The binder covers a largely helical surface of a bacterial DUF4242 domain-containing protein, where a short loop lies among hydrophobic and acidic side chains. All structures and outcomes described here are model predictions, not experimental measurements.

Target sequence: MNKYIATHTFKSEALRTQYYEVAGSMAPADIKAMVTGDKAVCLKNWTNGEKSMKAYCQWEADSPEAIIEQLGDMNNFFHTESEEMNDEIDFTSM

Starting antibody Fv: VH: QVQLVQSGAEVKKPGASVKVSCKASGYNFIIYGMHWVRQAPGQGLEWMGYIVPVIHLTKYNEKFRGKATMTSDTSASTAYMELSSLRSDDTAVYYCARGAYKGGGAAYWGQGTTVTVSS VL: DIVMTQSPSTLSASVGDRVTITCKASQDVYKVLAWYQQKPGKAPKLLISDATRLQSGVPSRFSGSGSGTEFTLTISSLQPDDFATYFCQQLWASPETFGQGTKLEIK

A model of the two together, with the target as the first chain:
């Protein structure tokens, strides 16, 4: 698997609102299961509610296409563009 | 205002099936989870599962897998729960409930549907 | 499955008393816990979400505390309307299990 930063751009403000309502109605462990598969695993997600039309995710995946496949029906809320990002520095572990 | 109105009480014989309805109004039906909870006479609350229509998500408590089938009709804003092969220990009040957007938990409940299974 | 254990099962108290009901989870549920009040023949009423957040219209004498595996519902000065059965529910993971309930009775 390779490391990716995915940018999710909500398709509209209405779909952004619906996304947050859907996620808020689910058990957090079920959300984790939805983004955890054999070919793609989401490690972290960053959102800013109504202040942003974007959300960001850190993935380990076989390909950008594997990320899209893993997201399934969540793709109805946003477009996803992924960039491979293999090198990292964690300043809190230094 | 959010309302959940359930179908009326049912009396069934062992081996029959029953389909309980929960009609929702006052919110966008497809984007919230609809939960089903049962309460046997004199007993506590038992979570049965939930459905989130817009993402085609259905989760069952393993105890009810094969016994309960949860579906929805989005054009009618109605959730359904069908119980099959009824036994006397399926006698209970069955509730539908909708979770809150913020803060978790079920802020809105149906009035309950009493299902009685007796020979 | 995450087992939620409430204590006590039955609690006798008088109007004006401070009462505490405890809920223990068999594993970490973080703060994803709700408290409900139920009166006979009625649907449960949500009192507290996210362990500590009081729902709109719920009297301020109700409060919740805790995180992880131990949670507490407190009624600071018991009123006649508060005699009911109380349930906790974890919403961290499916199945979203309830505690067995605590019946609060008039002494």
């Amino acid at each position: 698997m390779n490391k990716y930063i995915a940018t999710h751009t909500f398709k509209s403000e209405a779909l952004r609102t619906q996304y947050y309502e859907v996620a808020g109605s689910m058990a957090p462990a079920d959300i984790k299961a939805m983004v955890t598969g054999d070919k793609a695993v989401c490690l972290k997600n960053w959102t800013n509610g109504e202040k942003s039309m974007k959300a960001y995710c850190q993935w380990e995946a076989d390909s950008p296409e594997a990320i899209i496949e893993q997201l399934g029906d969540m793709n109805n809320f946003f477009h996803t563009e992924s960039e491979e990002m293999n090198d990292e520095i964690d300043f809190t572990s230094m | 205002q959010v309302q959940l109105v359930q179908s009326g009480a049912e009396v069934k014989k062992p081996g029959a099936s029953v389909k309980v309805s929960c009609k929702a109004s006052g919110y966008n039906f497809i984007i919230y989870g609809m939960h089903w909870v049962r309460q046997a006479p004199g007993q506590g609350l038992e979570w049965m599962g939930y459905i989130v229509p817009v993402i085609h998500l259905t989760k069952y408590n393993e105890k009810f897998r094969g016994k309960a089938t949860m579906t929805s009709d989005t054009s009618a804003s109605t959730a359904y729960m069908e119980l099959s092969s009824l036994r006397s220990d399926d006698t209970a009040v069955y509730y539908c409930a909708r979770g809150a957007y913020k803060g978790g938990g079920a802020a809105y409940w149906g009035q309950g549907t009493t299902v009685t299974v007796s020979s | 499955d995450i087992v939620m254990t409430q204590s006590p099962s039955t609690l006798s108290a008088s109007v004006g008393d401070r009462v505490t009901i405890t809920c223990k989870a068999s594993q970490d549920v973080y703060k994803v816990l709700a408290w409900y009040q139920q009166k006979p023949g009625k649907a449960p009423k949500l009192l507290i979400s996210d362990a500590t957040r009081l729902q709109s219209g719920v009297p301020s004498r109700f409060s919740g505390s805790g995180s992880g595996t131990e949670f507490t519902l407190t009624i600071s000065s018991l009123q006649p309307d508060d005699f009911a059965t109380y349930f906790c529910q974890q919403l961290w993971a499916s199945p979203e299990t309830f505690g067995q309930g605590t019946k609060l009775e008039i002494k």

Binder residues are marked HC (heavy chain) or LC (light chain), and numbering is sequential along each chain. At the start, CDR-H1 faces target Gln18, Glu21, Val22 and Ser25, with CDR-H3 also reaching Glu21. CDR-H2 covers a hydrophobic patch of target Val22, Met26 and Phe77 and hydrogen bonds to Asp30 and Asp73. The light chain meets target Pro28, Ala29 and Asp30. This design is the first reference, and a variant replaces the reference only by ranking above it.

## Design 1: HC I31L and L57I

The variant with HC I31L and L57I is expected to bind more weakly than the reference. HC Ile31 rests against target Gln18, Glu21 and Val22, whereas leucine misses Glu21. HC residue 57 trades target Met26 for Met34, and HC Tyr50 loses its hydrogen bond to the target Ala27 backbone. Gains elsewhere, including a salt bridge from HC Lys59 to target Asp30, apparently do not make up for the altered branching.

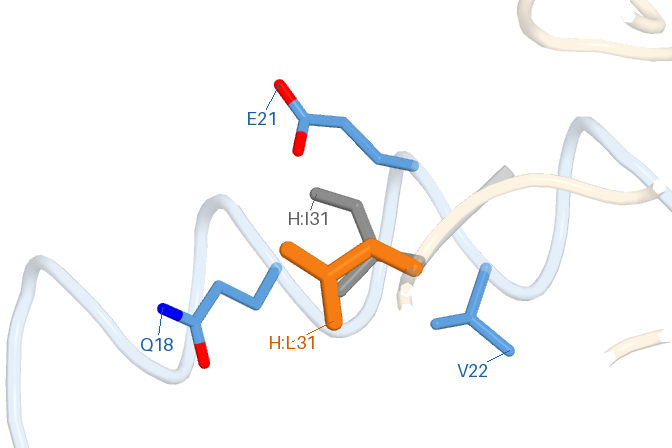
HC I31L, with the old side chain in gray, the new one in orange and target Gln18, Glu21 and Val22 in blue. Only one of the repeated predictions is pictured each time, with dashes for its possible hydrogen bonds; the text follows the consensus of the predictions, so the two can differ.

## Design 2: HC I31M and Y32I

The binder receives HC I31M and Y32I, and the predicted outcome is a decline in binding. HC Met31 keeps target Gln18 but gives up Glu21 and Val22. HC Tyr32 both lies against target Glu21 and hydrogen bonds to it, while isoleucine, which has no hydroxyl, only grazes Glu21 and Ser25. Both swaps may therefore loosen the hold on this helix.

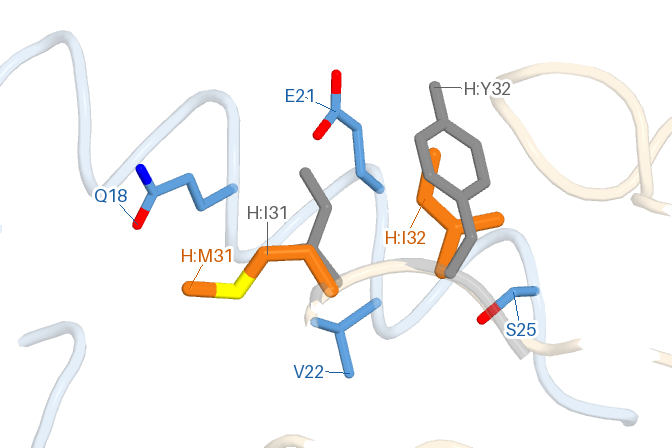
HC I31M and Y32I beside target Gln18, Glu21, Val22 and Ser25.

## Design 3: HC Y32H and G99F

For HC Y32H with G99F, the computed verdict is a loss. HC His32 stays against target Glu21 without the hydrogen bond. HC Gly99 has no stable target contact, and phenylalanine adds only a glancing one with Gly24. HC Tyr50 also loses target Met26 and Ala27, and HC Val54 loses target Phe77, suggesting that the disturbance spreads to CDR-H2.

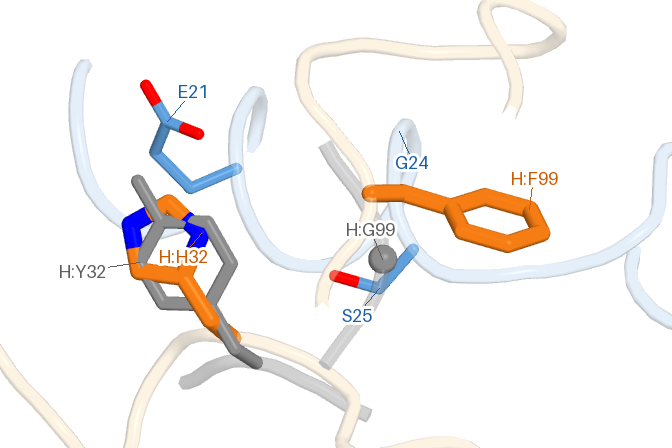
HC Y32H and G99F beside target Glu21, Gly24 and Ser25.

## Design 4: HC Y32K and L57N

The prediction for HC Y32K with L57N is that binding is about flat, so neither swap is kept. HC Lys32 replaces the hydrogen bond to target Glu21 with a salt bridge. HC Asn57 gives up leucine's hydrophobic contact with target Met26 and merely brushes Val22. The binder shifts, and HC Tyr50 loses its hydrogen bonds to the target, so a favorable charge pair may be offsetting losses elsewhere.

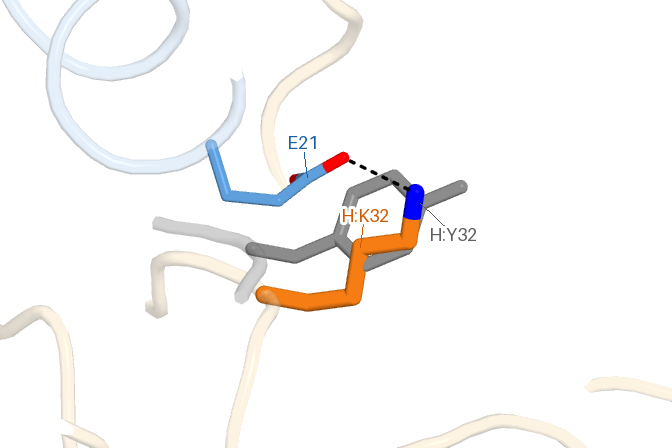
HC Y32K beside target Glu21, with the old binder laid onto the new pose.

## Design 5: LC V32Y

With LC V32Y, modelled binding comes out about equal to the reference. Valine and tyrosine both sit against target Pro28, so the larger ring seems to find little extra surface to cover from this CDR-L1 position. The starting design remains the reference.

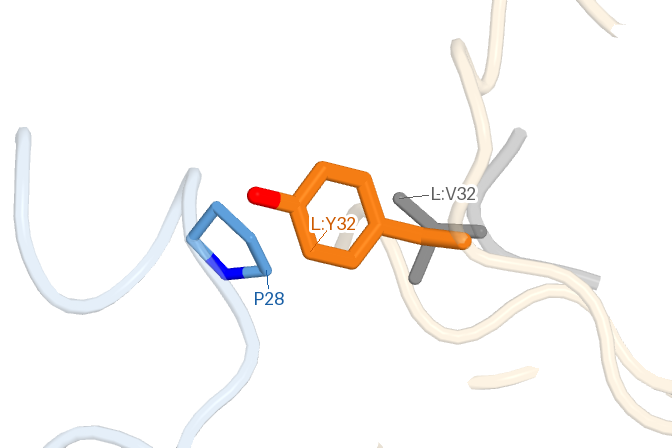
LC V32Y beside target Pro28.

## Design 6: HC G99N

Variant HC G99N shows a predicted gain in affinity and becomes the reference. Where glycine makes no lasting contact, this CDR-H3 asparagine fits against target Ser25. A modest polar side chain plausibly fills unused space beside the small, polar serine.

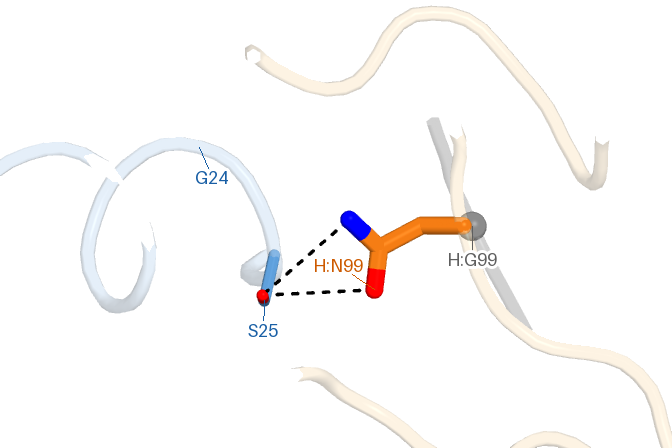
HC G99N beside target Gly24 and Ser25.

## Design 7: HC Y32F and G33L

The variant with HC Y32F and G33L is expected to bind far more weakly than the reference. It cannot be placed reliably on the target, so its new contacts are unknown. Phenylalanine lacks the hydroxyl that HC Tyr32 offers target Glu21, and leucine may crowd the spot where the HC Gly33 backbone hydrogen bonds to target Ser25.

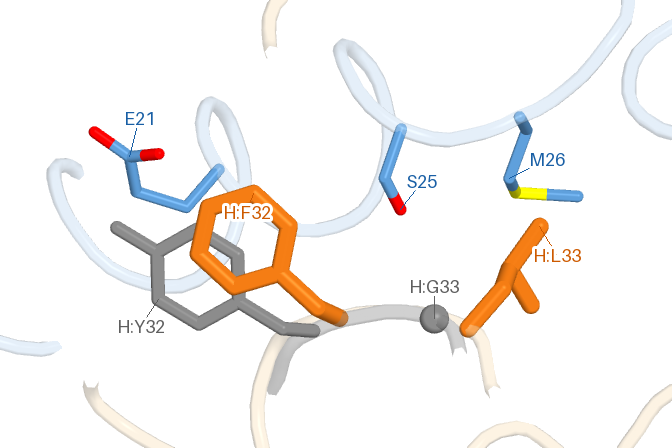
HC G33L and Y32F with target Glu21, Ser25 and Met26.

## Design 8: HC Y50E and LC S94D

HC Y50E and LC S94D are introduced together, and predicted binding declines steeply. In the reference, HC Tyr50 and LC Ser94 both hydrogen bond to target Asp30, and the tyrosine also holds Met26 and the Ala27 backbone. No dependable binding geometry emerges for the variant. Surrounding an aspartate with two more carboxylates probably turns attraction into repulsion.

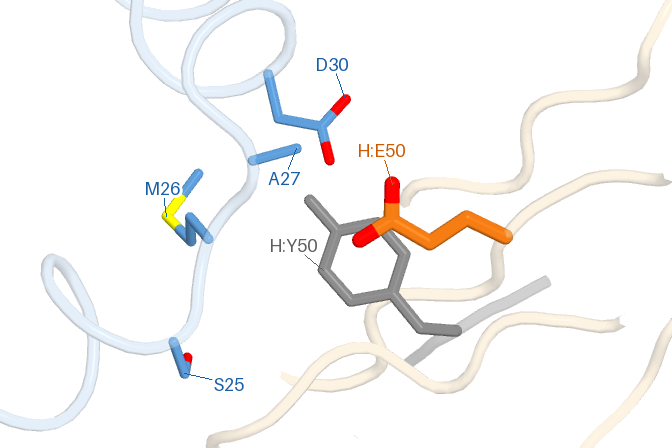
HC Y50E with target Ser25, Met26, Ala27 and Asp30.

## Design 9: HC I31E

For HC I31E, the computed verdict is a large loss. HC Ile31 lies against target Gln18 and Glu21 in the reference, while the variant's position on the target is uncertain. This single swap replaces a hydrophobic side chain with a negative charge next to Glu21, which likely repels it.

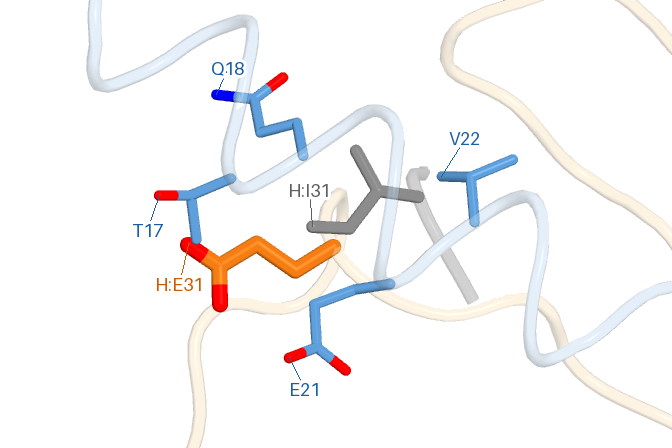
HC I31E with target Thr17, Gln18, Glu21 and Val22.

## Design 10: LC L91W and S94K

The prediction for LC L91W with S94K is that binding is sharply down. LC Leu91 only skims target Ala27 and Pro28, and LC Ser94 hydrogen bonds to target Asp30. Lysine could in principle pair with that aspartate, yet no convincing complex results. One or both new side chains may be too large for the space.

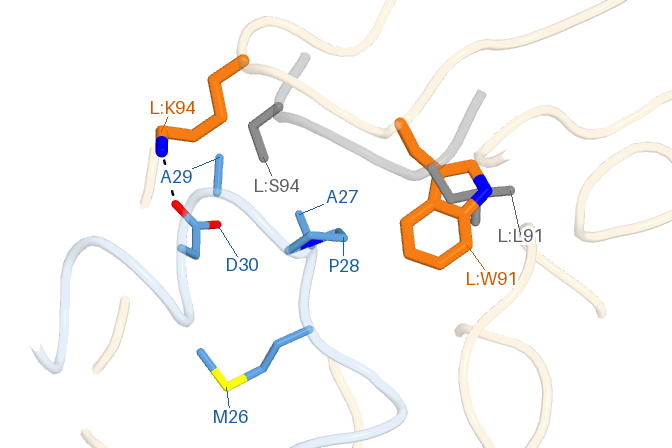
LC L91W and S94K with target Met26 through Asp30.

## Design 11: HC I55V and LC E96M

With HC I55V and LC E96M, modelled binding comes out stronger, and both swaps enter the reference. HC Val55 keeps target Val22 and Asp73 but exchanges Met26 for Met34, while HC Val54 gains target Val22. LC Met96 settles against target Ala27, which glutamate hardly reached. That swap also removes a negative charge that approaches target Asp30 in designs 3 and 5. This plausibly helps, although neither swap is tested alone.

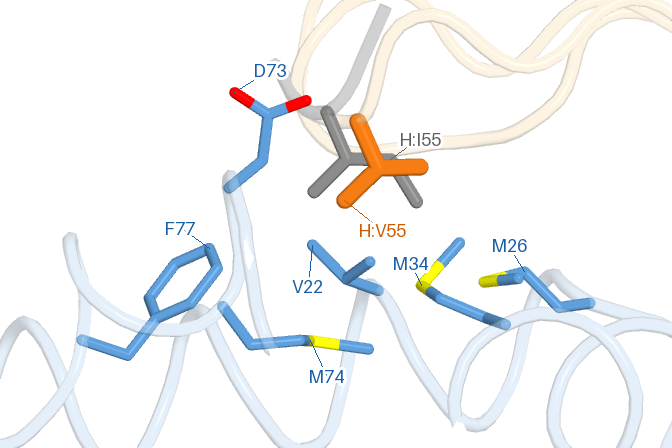
HC I55V among target Val22, Met26, Met34, Asp73, Met74 and Phe77.

## Design 12: HC Y50L and LC W92A

The variant with HC Y50L and LC W92A shows a large predicted loss in affinity. Leucine cannot reproduce the hydrogen bonds from HC Tyr50 to target Ala27 and Asp30. Alanine lacks the broad ring that LC Trp92 lays against target Pro28, which may also steady its backbone hydrogen bond to Ala29. The modelled complex is too uncertain to show what takes their place.

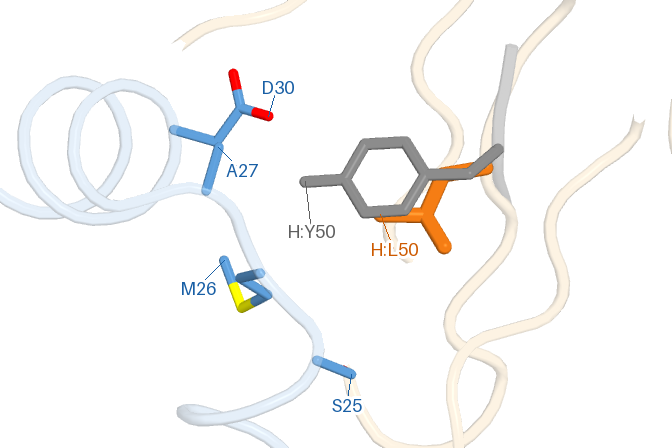
HC Y50L with target Ser25, Met26, Ala27 and Asp30.

## Design 13: HC G103S and LC S94R

The variant with HC G103S and LC S94R is expected to bind much more weakly than the reference, and it has no well-defined position on the target. HC Gly103 lightly touches target Gly24, where a side chain might intrude. Arginine replaces the compact LC Ser94 that hydrogen bonds to target Asp30. As in design 10, size may outweigh complementary charge, but the accompanying swap leaves this open.

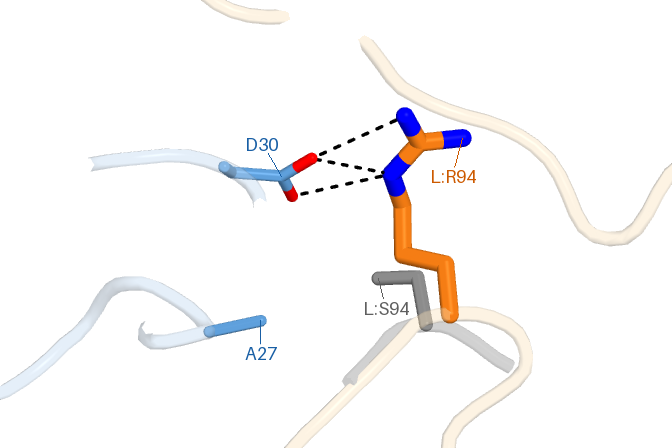
LC S94R with target Ala27 and Asp30.

## Design 14: HC Y50I and H56S

The binder receives HC Y50I and H56S, and the predicted outcome is a large decline. HC Ile50 loses tyrosine's contacts with target Met26, Ala27 and Asp30 and only brushes Ser25. HC Ser56 appears too short to keep histidine's hydrogen bond to target Asp73. Neighboring HC Val54 and Val55 lose packing as well, so much of CDR-H2 disengages.

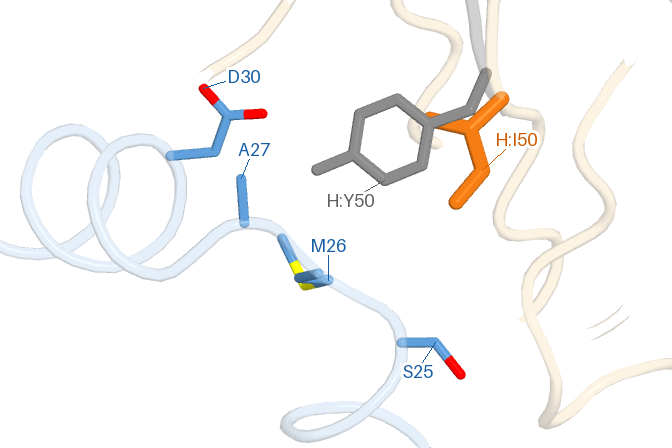
HC Y50I beside target Ser25, Met26, Ala27 and Asp30.

## Design 15: HC V55I and A106L

For HC V55I with A106L, the computed verdict is a gain, and this design becomes the reference. The restored HC Ile55 returns from target Met34 to Met26. Hydrogen bonds appear from HC Asn99 and the HC Ile31 backbone to target Ser25, and between the backbones of HC Gly103 and target Gly24, while HC Lys59 loses a salt bridge to target Asp30. HC residue 106 has no stable target contact before or after, so the contacts do not explain its part, though it might shape CDR-H3.

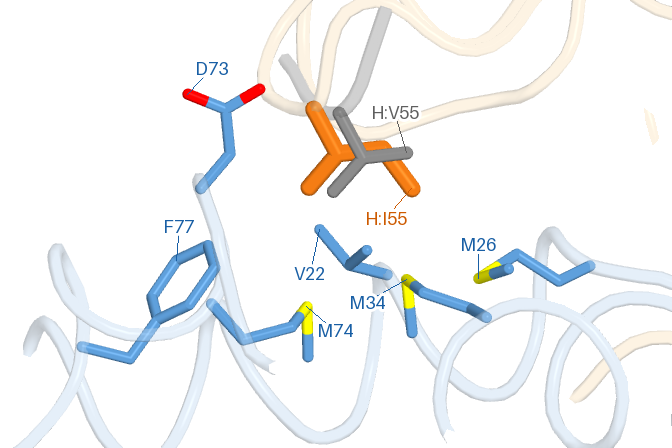
HC V55I among target Val22, Met26, Met34, Asp73, Met74 and Phe77.

## Design 16: HC Y50A

The prediction for HC Y50A is that binding is far down. Alanine retains neither the packing against target Met26 nor the hydrogen bonds to Ala27 and Asp30, and HC Ile31, Val54 and Lys59 also lose contacts. This swap isolates the tyrosine and suggests that its removal contributes to the losses in designs 8, 12 and 14.

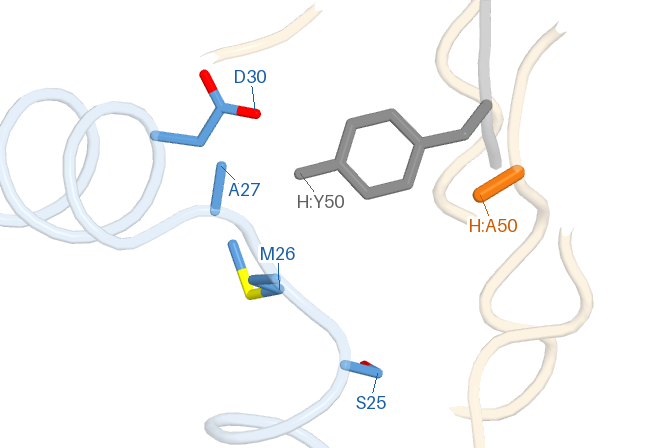
HC Y50A beside target Ser25, Met26, Ala27 and Asp30.

## Design 17: HC Y32H and N99F

With HC Y32H and N99F, modelled binding comes out weaker than for the reference. HC His32 rests against target Glu21, which tyrosine now only grazes. HC Phe99 still contacts target Ser25 but cannot supply asparagine's hydrogen bond. The HC Ile31 backbone also loses its bond to Ser25, and HC Val54 and Tyr101 lose packing. The ring may suit this polar site poorly, although both designs containing it also carry Y32H.

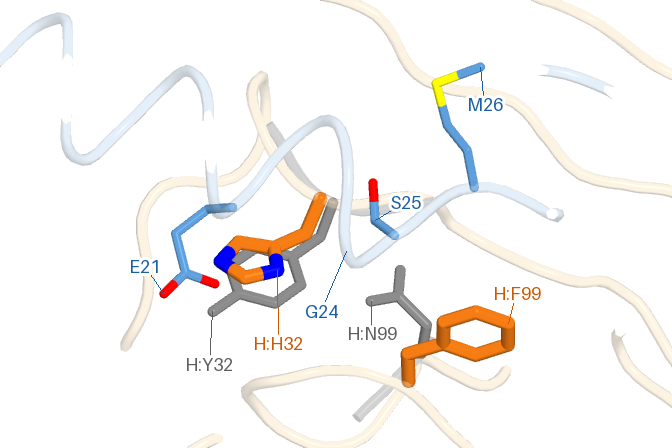
HC N99F and Y32H beside target Glu21, Gly24, Ser25 and Met26.

## Overall result

Design 15 is the best of the series and is predicted to bind far better than the start. It differs from the start by HC G99N, HC A106L and LC E96M.

Final sequence: VH: QVQLVQSGAEVKKPGASVKVSCKASGYNFIIYGMHWVRQAPGQGLEWMGYIVPVIHLTKYNEKFRGKATMTSDTSASTAYMELSSLRSDDTAVYYCARNAYKGGGLAYWGQGTTVTVSS VL: DIVMTQSPSTLSASVGDRVTITCKASQDVYKVLAWYQQKPGKAPKLLISDATRLQSGVPSRFSGSGSGTEFTLTISSLQPDDFATYFCQQLWASPMTFGQGTKLEIK

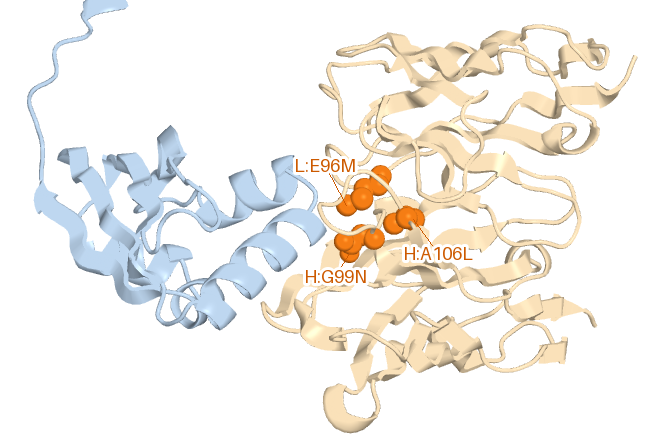
The whole final complex, with the target in pale blue, the binder in pale orange and the side chains that differ from the start as orange spheres.

The predictions favor a binder that grips the target from Gly24 to Asp30. The clearest requirement is HC Tyr50, whose ring covers target Met26 while its hydroxyl reaches Ala27 and Asp30. A compact polar HC Asn99 suits target Ser25. Evidence from paired swaps also supports aromatic LC Trp92 on target Pro28, small polar LC Ser94 at target Asp30 and uncharged LC Met96 at target Ala27. Around this center, the favored design places hydrophobic HC Ile31 along target Gln18, Glu21 and Val22, aliphatic HC Val54, Ile55 and Leu57 on the hydrophobic patch, and HC His56 in a hydrogen bond with target Asp73.

The predictions disfavor replacing HC Tyr50 and placing acidic side chains near target Glu21 or Asp30. Less certainly, because the swaps come in pairs, they also disfavor long basic residues at LC 94 and bulky ones at HC 33, HC 99 or LC 91.